Side-chain changes in a minibinder against a BrnT family toxin

The surface covered by the binder was built from several strands of the target, a bacterial BrnT family toxin, together with neighbouring loops and helices. Hydrophobic side chains filled much of it, with acidic residues scattered around them. The binder, a helical protein of 72 residues, laid its first helix across this surface.

Target sequence: MNHLTFEWDSAKDASNLMKHGVSFSEAKTVFTDEFARLIADPDHSEDEDRFLLLGTSINSRLLVVCHCIREGEVIRVISARKADKRERKVYEGYRNA

Starting binder sequence: MSKAARIAKYFLLILVAVLEMSKGDSPEARRVIREARELIKKGDYMAAANRLGKYVPNQDAIRTAKELLAQQ

Folding the sequences together gives this model.
């Protein structure tokens, strides 16, 4: 099948919401940001294919979404949080350049 | 496959995902998505980057993918 789908652990979703104030349902919406910045995680790229997506959610919050791609074009959301001040500067400079 | 190529492939797959999520109802975007997916499946990542680069607004991501591919 050539459908993009998202998956996550429901317990991790609940924990992430309690800890960071971000649901995975909101994190998924960052993938609608055409200017989202993809950041490779060099410490994990040899052992795991995990990446960070820095972008704006449908709720207009700048988020960092940790994810990986599973076979069959499934995106697994692993964690999500609000961007910090440094990450916001990266995103704003990227969009304004 | 090299580490740089693996990362570039990932960039291309995410660009396809974002295009589908943002403009998946557009017939033109659907054509771009289909063609890019086919090129990625064939391992022709530079061609996929070129195809996406003529359509998507995120040129920094395209440039990064191409730079990684050129390292190999």
């Amino acid at each position: 099948m050539n459908h993009l789908t998202f998956e996550w652990d429901s317990a991790k979703d609940a924990s992430n919401l309690m800890k960071h104030g971000v649901s995975f349902s909101e994190a998924k919406t960052v993938f609608t940001d055409e200017f989202a910045r993809l950041i490779a995680d060099p410490d994990h790229s040899e052992d795991e294919d995990r990446f960070l997506l820095l972008g704006t959610s449908i709720n207009s919050r700048l988020l960092v979404v940790c994810h990986c791609i599973r076979e069959g074009e499934v995106i697994r959301v692993i964690s999500a949080r609000k961007a910090d001040k440094r990450e916001r500067k990266v995103y704003e400079g990227y969009r304004n350049a | 496959m090299s580490k740089a190529a693996r990362i570039a492939k990932y960039f291309l797959l995410i660009l396809v995902a974002v295009l589908e999520m943002s403009k998946g109802d557009s017939p033109e975007a659907r054509r771009v998505i289909r063609e890019a997916r086919e090129l990625i499946k064939k391992g022709d990542y530079m061609a996929a980057a070129n195809r996406l680069g003529k359509y998507v607004p995120n040129q920094d991501a395209i440039r990064t993918a191409k730079e990684l591919l050129a390292q190999q």

Nothing described here was measured; every structure and every effect on binding was computed. Each mutant was made from, and compared with, the best design up to that point, called the parent sequence.

The first mutant was I14T. In the binder's first helix, I14 rested against target L38 and I69. Next to the parent sequence, the mutant was predicted to bind about equally well. Threonine kept L38 but lost I69, and binder Y10 lost its hydrogen bonds to target H67. A smaller branched residue appeared tolerable here, but it was not retained.

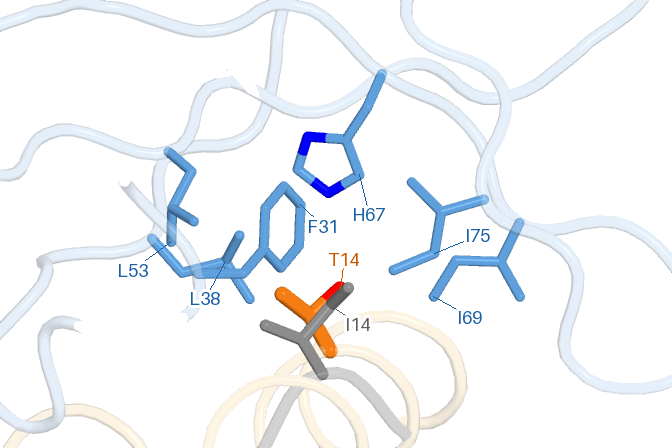
Binder mutation I14T near target L38, H67 and I69, with the old side chain in gray, the new one in orange and target residues in blue. Here and below, any dashes link polar atoms that lie close in one sampled model; only those that persist from model to model count as bonds in the text.

In A17S+R37H, two binder helices were altered. A17 touched target L4, while R37, in the second helix, formed a salt bridge with target E73 and a hydrogen bond to the backbone of N2. The pair yielded a binder expected to grip far less firmly than the parent sequence. Serine only grazed L4, and histidine made no lasting contact. Being shorter than arginine and mostly uncharged, histidine was probably a poor partner for E73, although either mutation could have contributed.

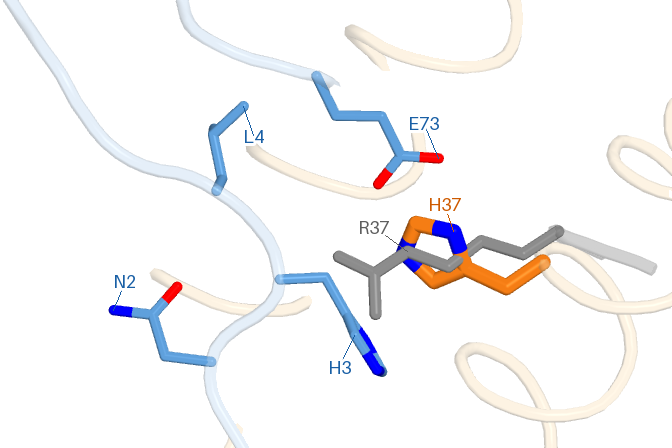
Binder mutation R37H with target N2, H3, L4 and E73.

R6F+K41D replaced two positive binder residues. R6, early in the first helix, formed a salt bridge with target D49; K41, in the second, had no regular partner. The predicted outcome against the parent sequence was a large loss. Phenylalanine lay against D49 but offered it neither a charge nor a hydrogen bond. D41 stayed clear of the target, though its negative charge may have been unwelcome near an acidic surface. The two effects could not be separated.

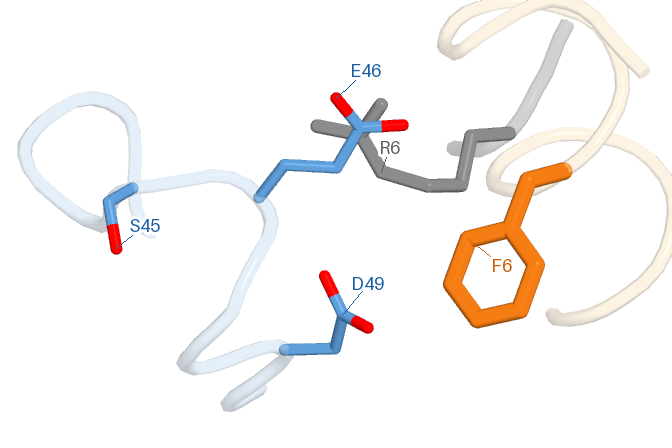
Binder mutation R6F with target S45, E46 and D49.

K3Q+L13M changed binder K3, which brushed target P42, and L13, which lay against target I69. Predicted affinity stayed about level, and the parent sequence was kept. Glutamine lost the faint contact, while methionine still met I69, suggesting that another flexible hydrophobic side chain could stand in for leucine.

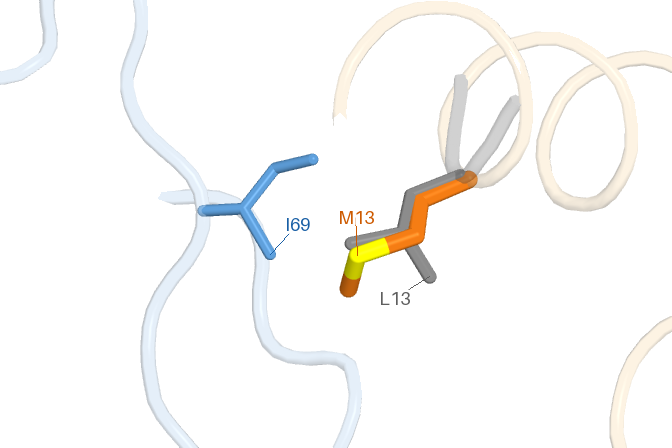
Binder mutation L13M beside target I69.

V16L enlarged a residue of the binder's first helix that had no consistent contact with the target. This mutant was modelled as binding worse than the parent sequence. Leucine found no partner either, and target E34 exchanged a contact with binder S22 for one with V18. These small shifts did not explain the loss.

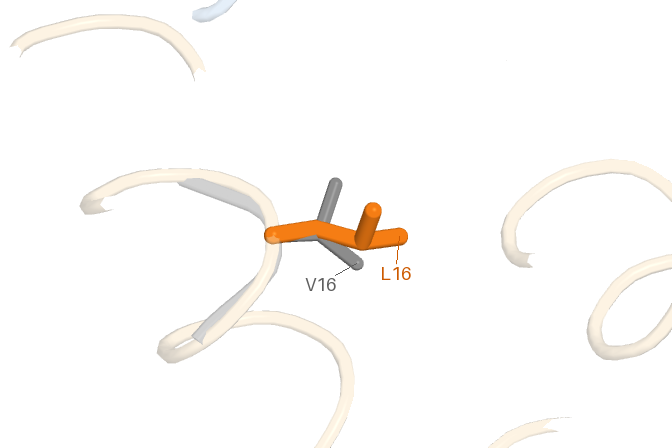
Binder mutation V16L, with no target residue close enough to be drawn.

K3R altered the binder lysine that skimmed target P42. It yielded a binder computed to hold about as firmly as the parent sequence, which remained in place. Arginine glanced off target H44 instead. With either side chain the contact was marginal, so this position probably contributed little.

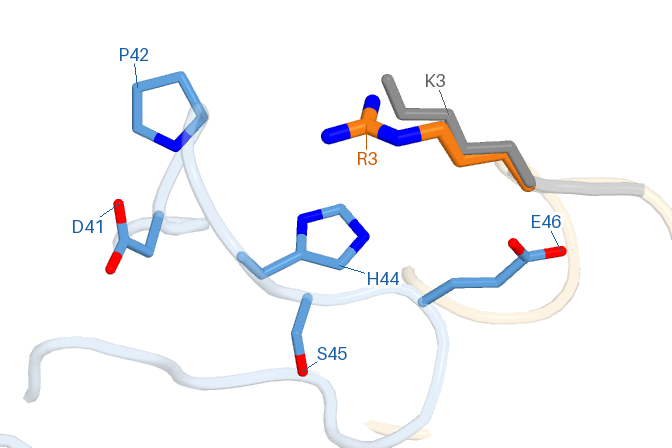
Binder mutation K3R near target D41, P42, H44 and E46.

L13I+A17S combined mutations one turn apart in the binder's first helix, where L13 met target I69 and A17 met target L4. Relative to the parent sequence, the predicted result was a loss. Both contacts survived, though binder Y10 lost its hydrogen bond to the backbone of target H67. Isoleucine and serine both favor helices less than the residues they replaced, and serine put a hydroxyl beside a hydrophobic partner. Either could have mattered, as A17S was never tested alone.

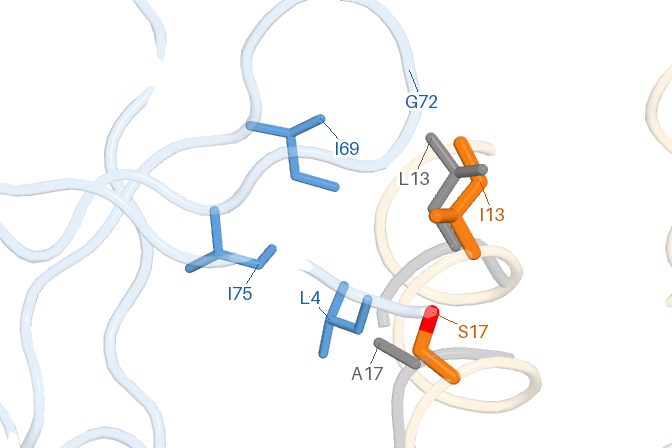
Binder mutations L13I and A17S with target L4, I69, G72 and I75.

M21D placed an acid near the end of the binder's first helix, where methionine nestled among target L4, F6, F31 and T32. Predicted affinity fell steeply from that of the parent sequence. The mutant could not be placed reliably on the target, so its contacts were uncertain. A short, charged side chain would fill this hydrophobic site poorly and would be costly to remove from water, which likely accounted for the result.

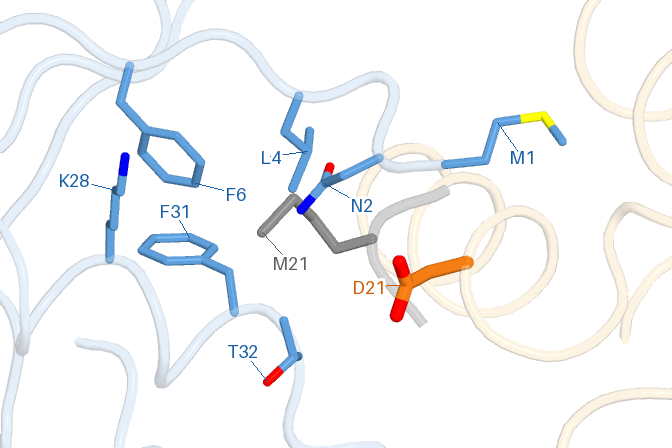
Binder mutation M21D with target L4, F6, F31 and T32.

K23E reversed the charge of a binder lysine that formed a salt bridge with target E34. Beside the parent sequence, the mutant was expected to bind worse. The new glutamate sat close to E34, replacing attraction with probable repulsion. Binder S22 gained a hydrogen bond to E34, but this apparently did not compensate.

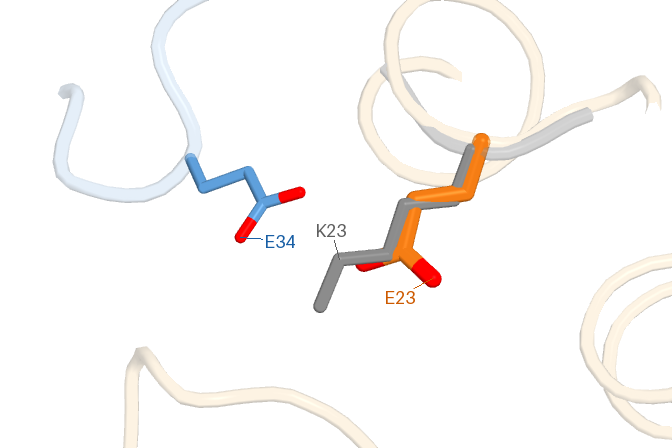
Binder mutation K23E beside target E34.

R6Y changed only the binder arginine paired with target D49. The resulting binder was predicted to grip about as firmly as the parent sequence and was not carried forward. Tyrosine lay against D49 and donated a hydrogen bond to it, which seemed to substitute for the salt bridge. An aromatic ring was therefore acceptable here, and the earlier loss with R6F+K41D may have come from the absent hydroxyl, from K41D, or from both.

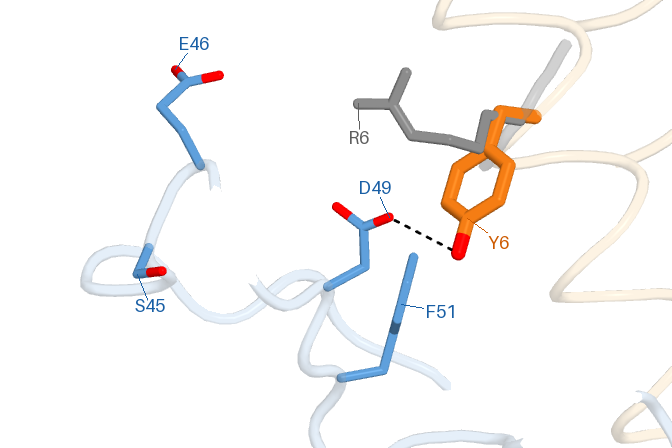
Binder mutation R6Y with target S45, E46, D49 and F51.

Y10W enlarged a binder residue that lay over target L38, F51, H67, C68 and I69 and hydrogen-bonded to both the side chain and backbone of H67. The computed outcome against the parent sequence was a loss. Tryptophan reached target I39 and L52 and kept a hydrogen bond to H67, but the backbone bond disappeared and binder I7 lost touch with target F51. The larger ring may have crowded the helix away from its seat.

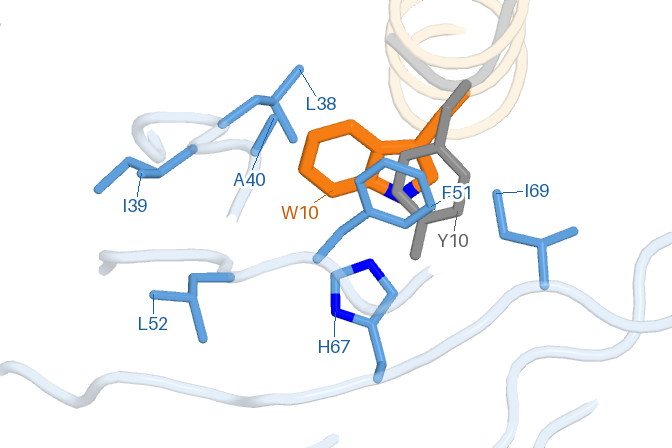
Binder mutation Y10W with target L38, I39, F51, L52, H67 and I69.

E20Y+D60I replaced two acidic binder residues. E20 sat near the like charge of target E73, and D60, in the fourth helix, touched target Y94. Predicted affinity rose, and this mutant became the parent sequence. Y20 settled against target N2, H3 and L4, I60 contacted Y94 and A97, and binder R37 gained a hydrogen bond to the backbone of target H3. Relief of repulsion and added nonpolar contact were both plausible causes, but neither mutation could be credited alone.

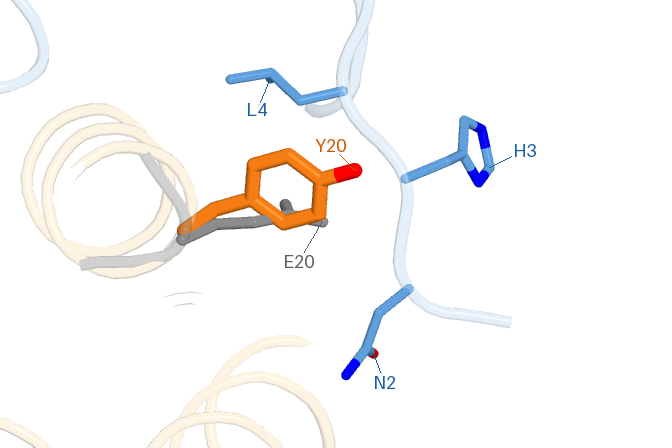
Binder mutation E20Y with target N2, H3 and L4.

V16L+N58D paired the earlier mutation at a noncontacting valine with one in a binder loop. There, N58 hydrogen-bonded to target Y94 and to the backbone of E34 and A36. Next to the new parent sequence, the mutant was predicted to bind far worse. D58 lost these bonds and only grazed Y94, while L16 brushed target M1. Aspartate lacks the hydrogen-bond donor of asparagine, which offered a likely reason, although V16L had already been unfavorable by itself.

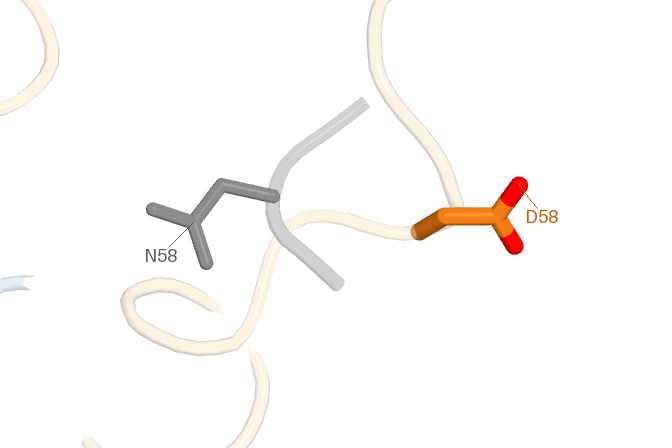
Binder mutation N58D, with the old binder laid onto the new pose and no target residue close enough to be drawn.

D25S changed an aspartate in the loop after the binder's first helix, with no stable contact to the target. It yielded a binder modelled as gripping much less firmly than the parent sequence. Serine also stayed out of the interface, although binder Y10 lost its hydrogen bond to target H67 and other contacts shifted. The contacts did not account for so large a loss; D25 may have helped to shape the loop.

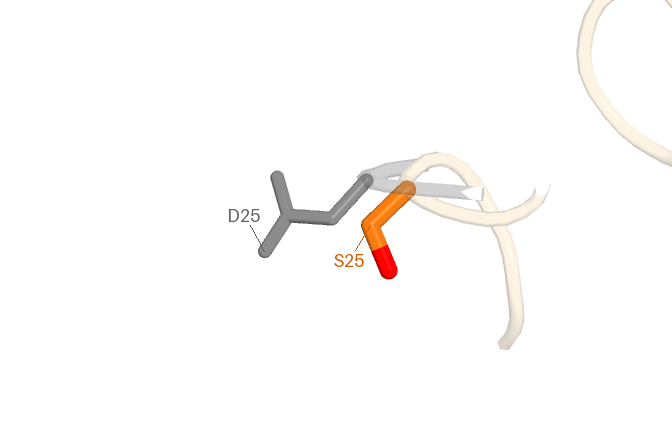
Binder mutation D25S, with no target residue close enough to be drawn.

Y10S removed the binder ring that, in the parent sequence, touched target F51, H67 and I69 and hydrogen-bonded to H67. The predicted outcome was a gain, and the mutant became the parent sequence, retaining E20Y+D60I. Serine touched only F51, but binder F11 now reached target I39, and binder R6 and R37 lay more closely against target D49 and E73, respectively. Taken with Y10W, this suggested that less bulk here let neighbouring residues seat better, outweighing the lost hydrogen bond.

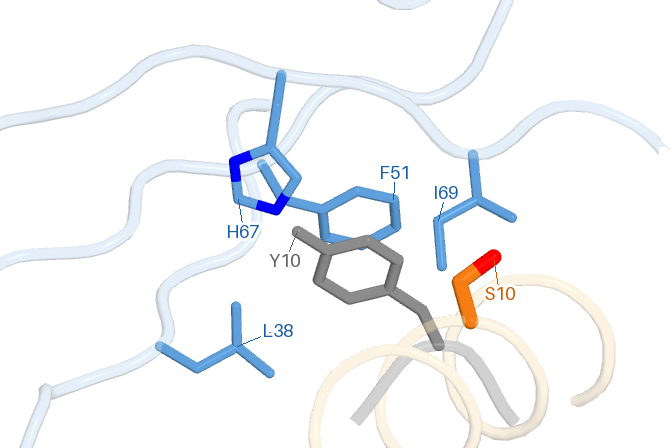
Binder mutation Y10S with target L38, F51, H67 and I69.

Q59E added a negative charge to the binder's fourth helix, where glutamine lightly touched target Y94. Predicted affinity dropped far below that of the parent sequence. Glutamate made the same faint contact, so the contacts gave no explanation. An extra acid may have been unfavorable against a target surface already rich in acids.

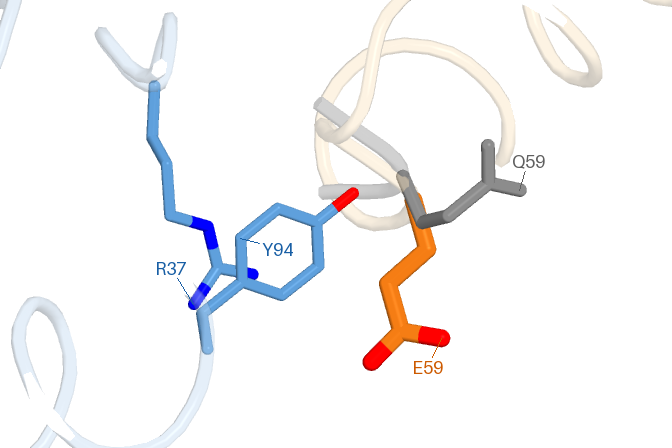
Binder mutation Q59E near target R37 and Y94, with the old binder laid onto the new pose.

I14F put an aromatic ring where the binder's isoleucine now fitted among target F31, L38, H67 and I69. The mutant was computed to bind worse than the parent sequence. Phenylalanine kept F31 and L38 and reached L53 but gave up H67 and I69, while binder F11, M21 and S22 also lost contacts. Since the smaller threonine had been tolerated earlier, excess bulk was the likely problem.

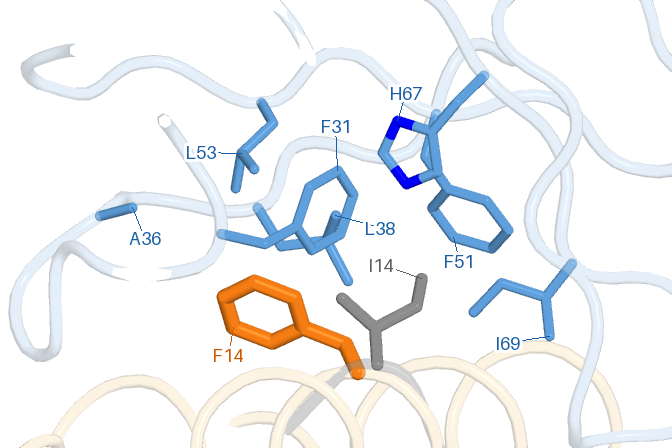
Binder mutation I14F with target F31, L38, L53, H67 and I69.

The best design overall carried Y10S+E20Y+D60I. It was predicted to bind far better than the starting binder, and its interface was modelled with confidence.

Final binder sequence: MSKAARIAKSFLLILVAVLYMSKGDSPEARRVIREARELIKKGDYMAAANRLGKYVPNQIAIRTAKELLAQQ

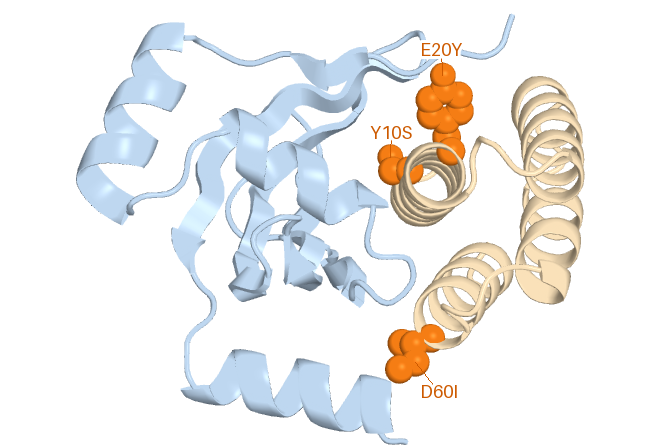
The final complex, with the target in pale blue, the binder in pale orange and the side chains that differ from the start as orange spheres.

The predictions favored a largely hydrophobic first helix fitted to the target without crowding. Binder M21 occupied the site formed by target L4, F6, F31 and T32, with A17 beside L4. Binder I7, F11, L13 and I14 covered the strands around target L38, F51 and I69. Position 14 suited a compact branched side chain, and position 10 did best with a small one. Tyrosine at 20 and isoleucine at 60, tested only together, were favored over acids near the target's N terminus and Y94.

Around this core, the predictions favored positive charges or hydrogen-bond donors: arginine or tyrosine at binder position 6 for target D49, lysine at 23 for E34, arginine at 37 for E73, and asparagine at 58 for Y94 and the backbone of A36. They disfavored large rings at 10 and 14, and every mutant that introduced an acid, whether at 21, 23, 41, 58 or 59. Binder V16 and D25 were also best left unchanged, despite lying outside the modelled interface.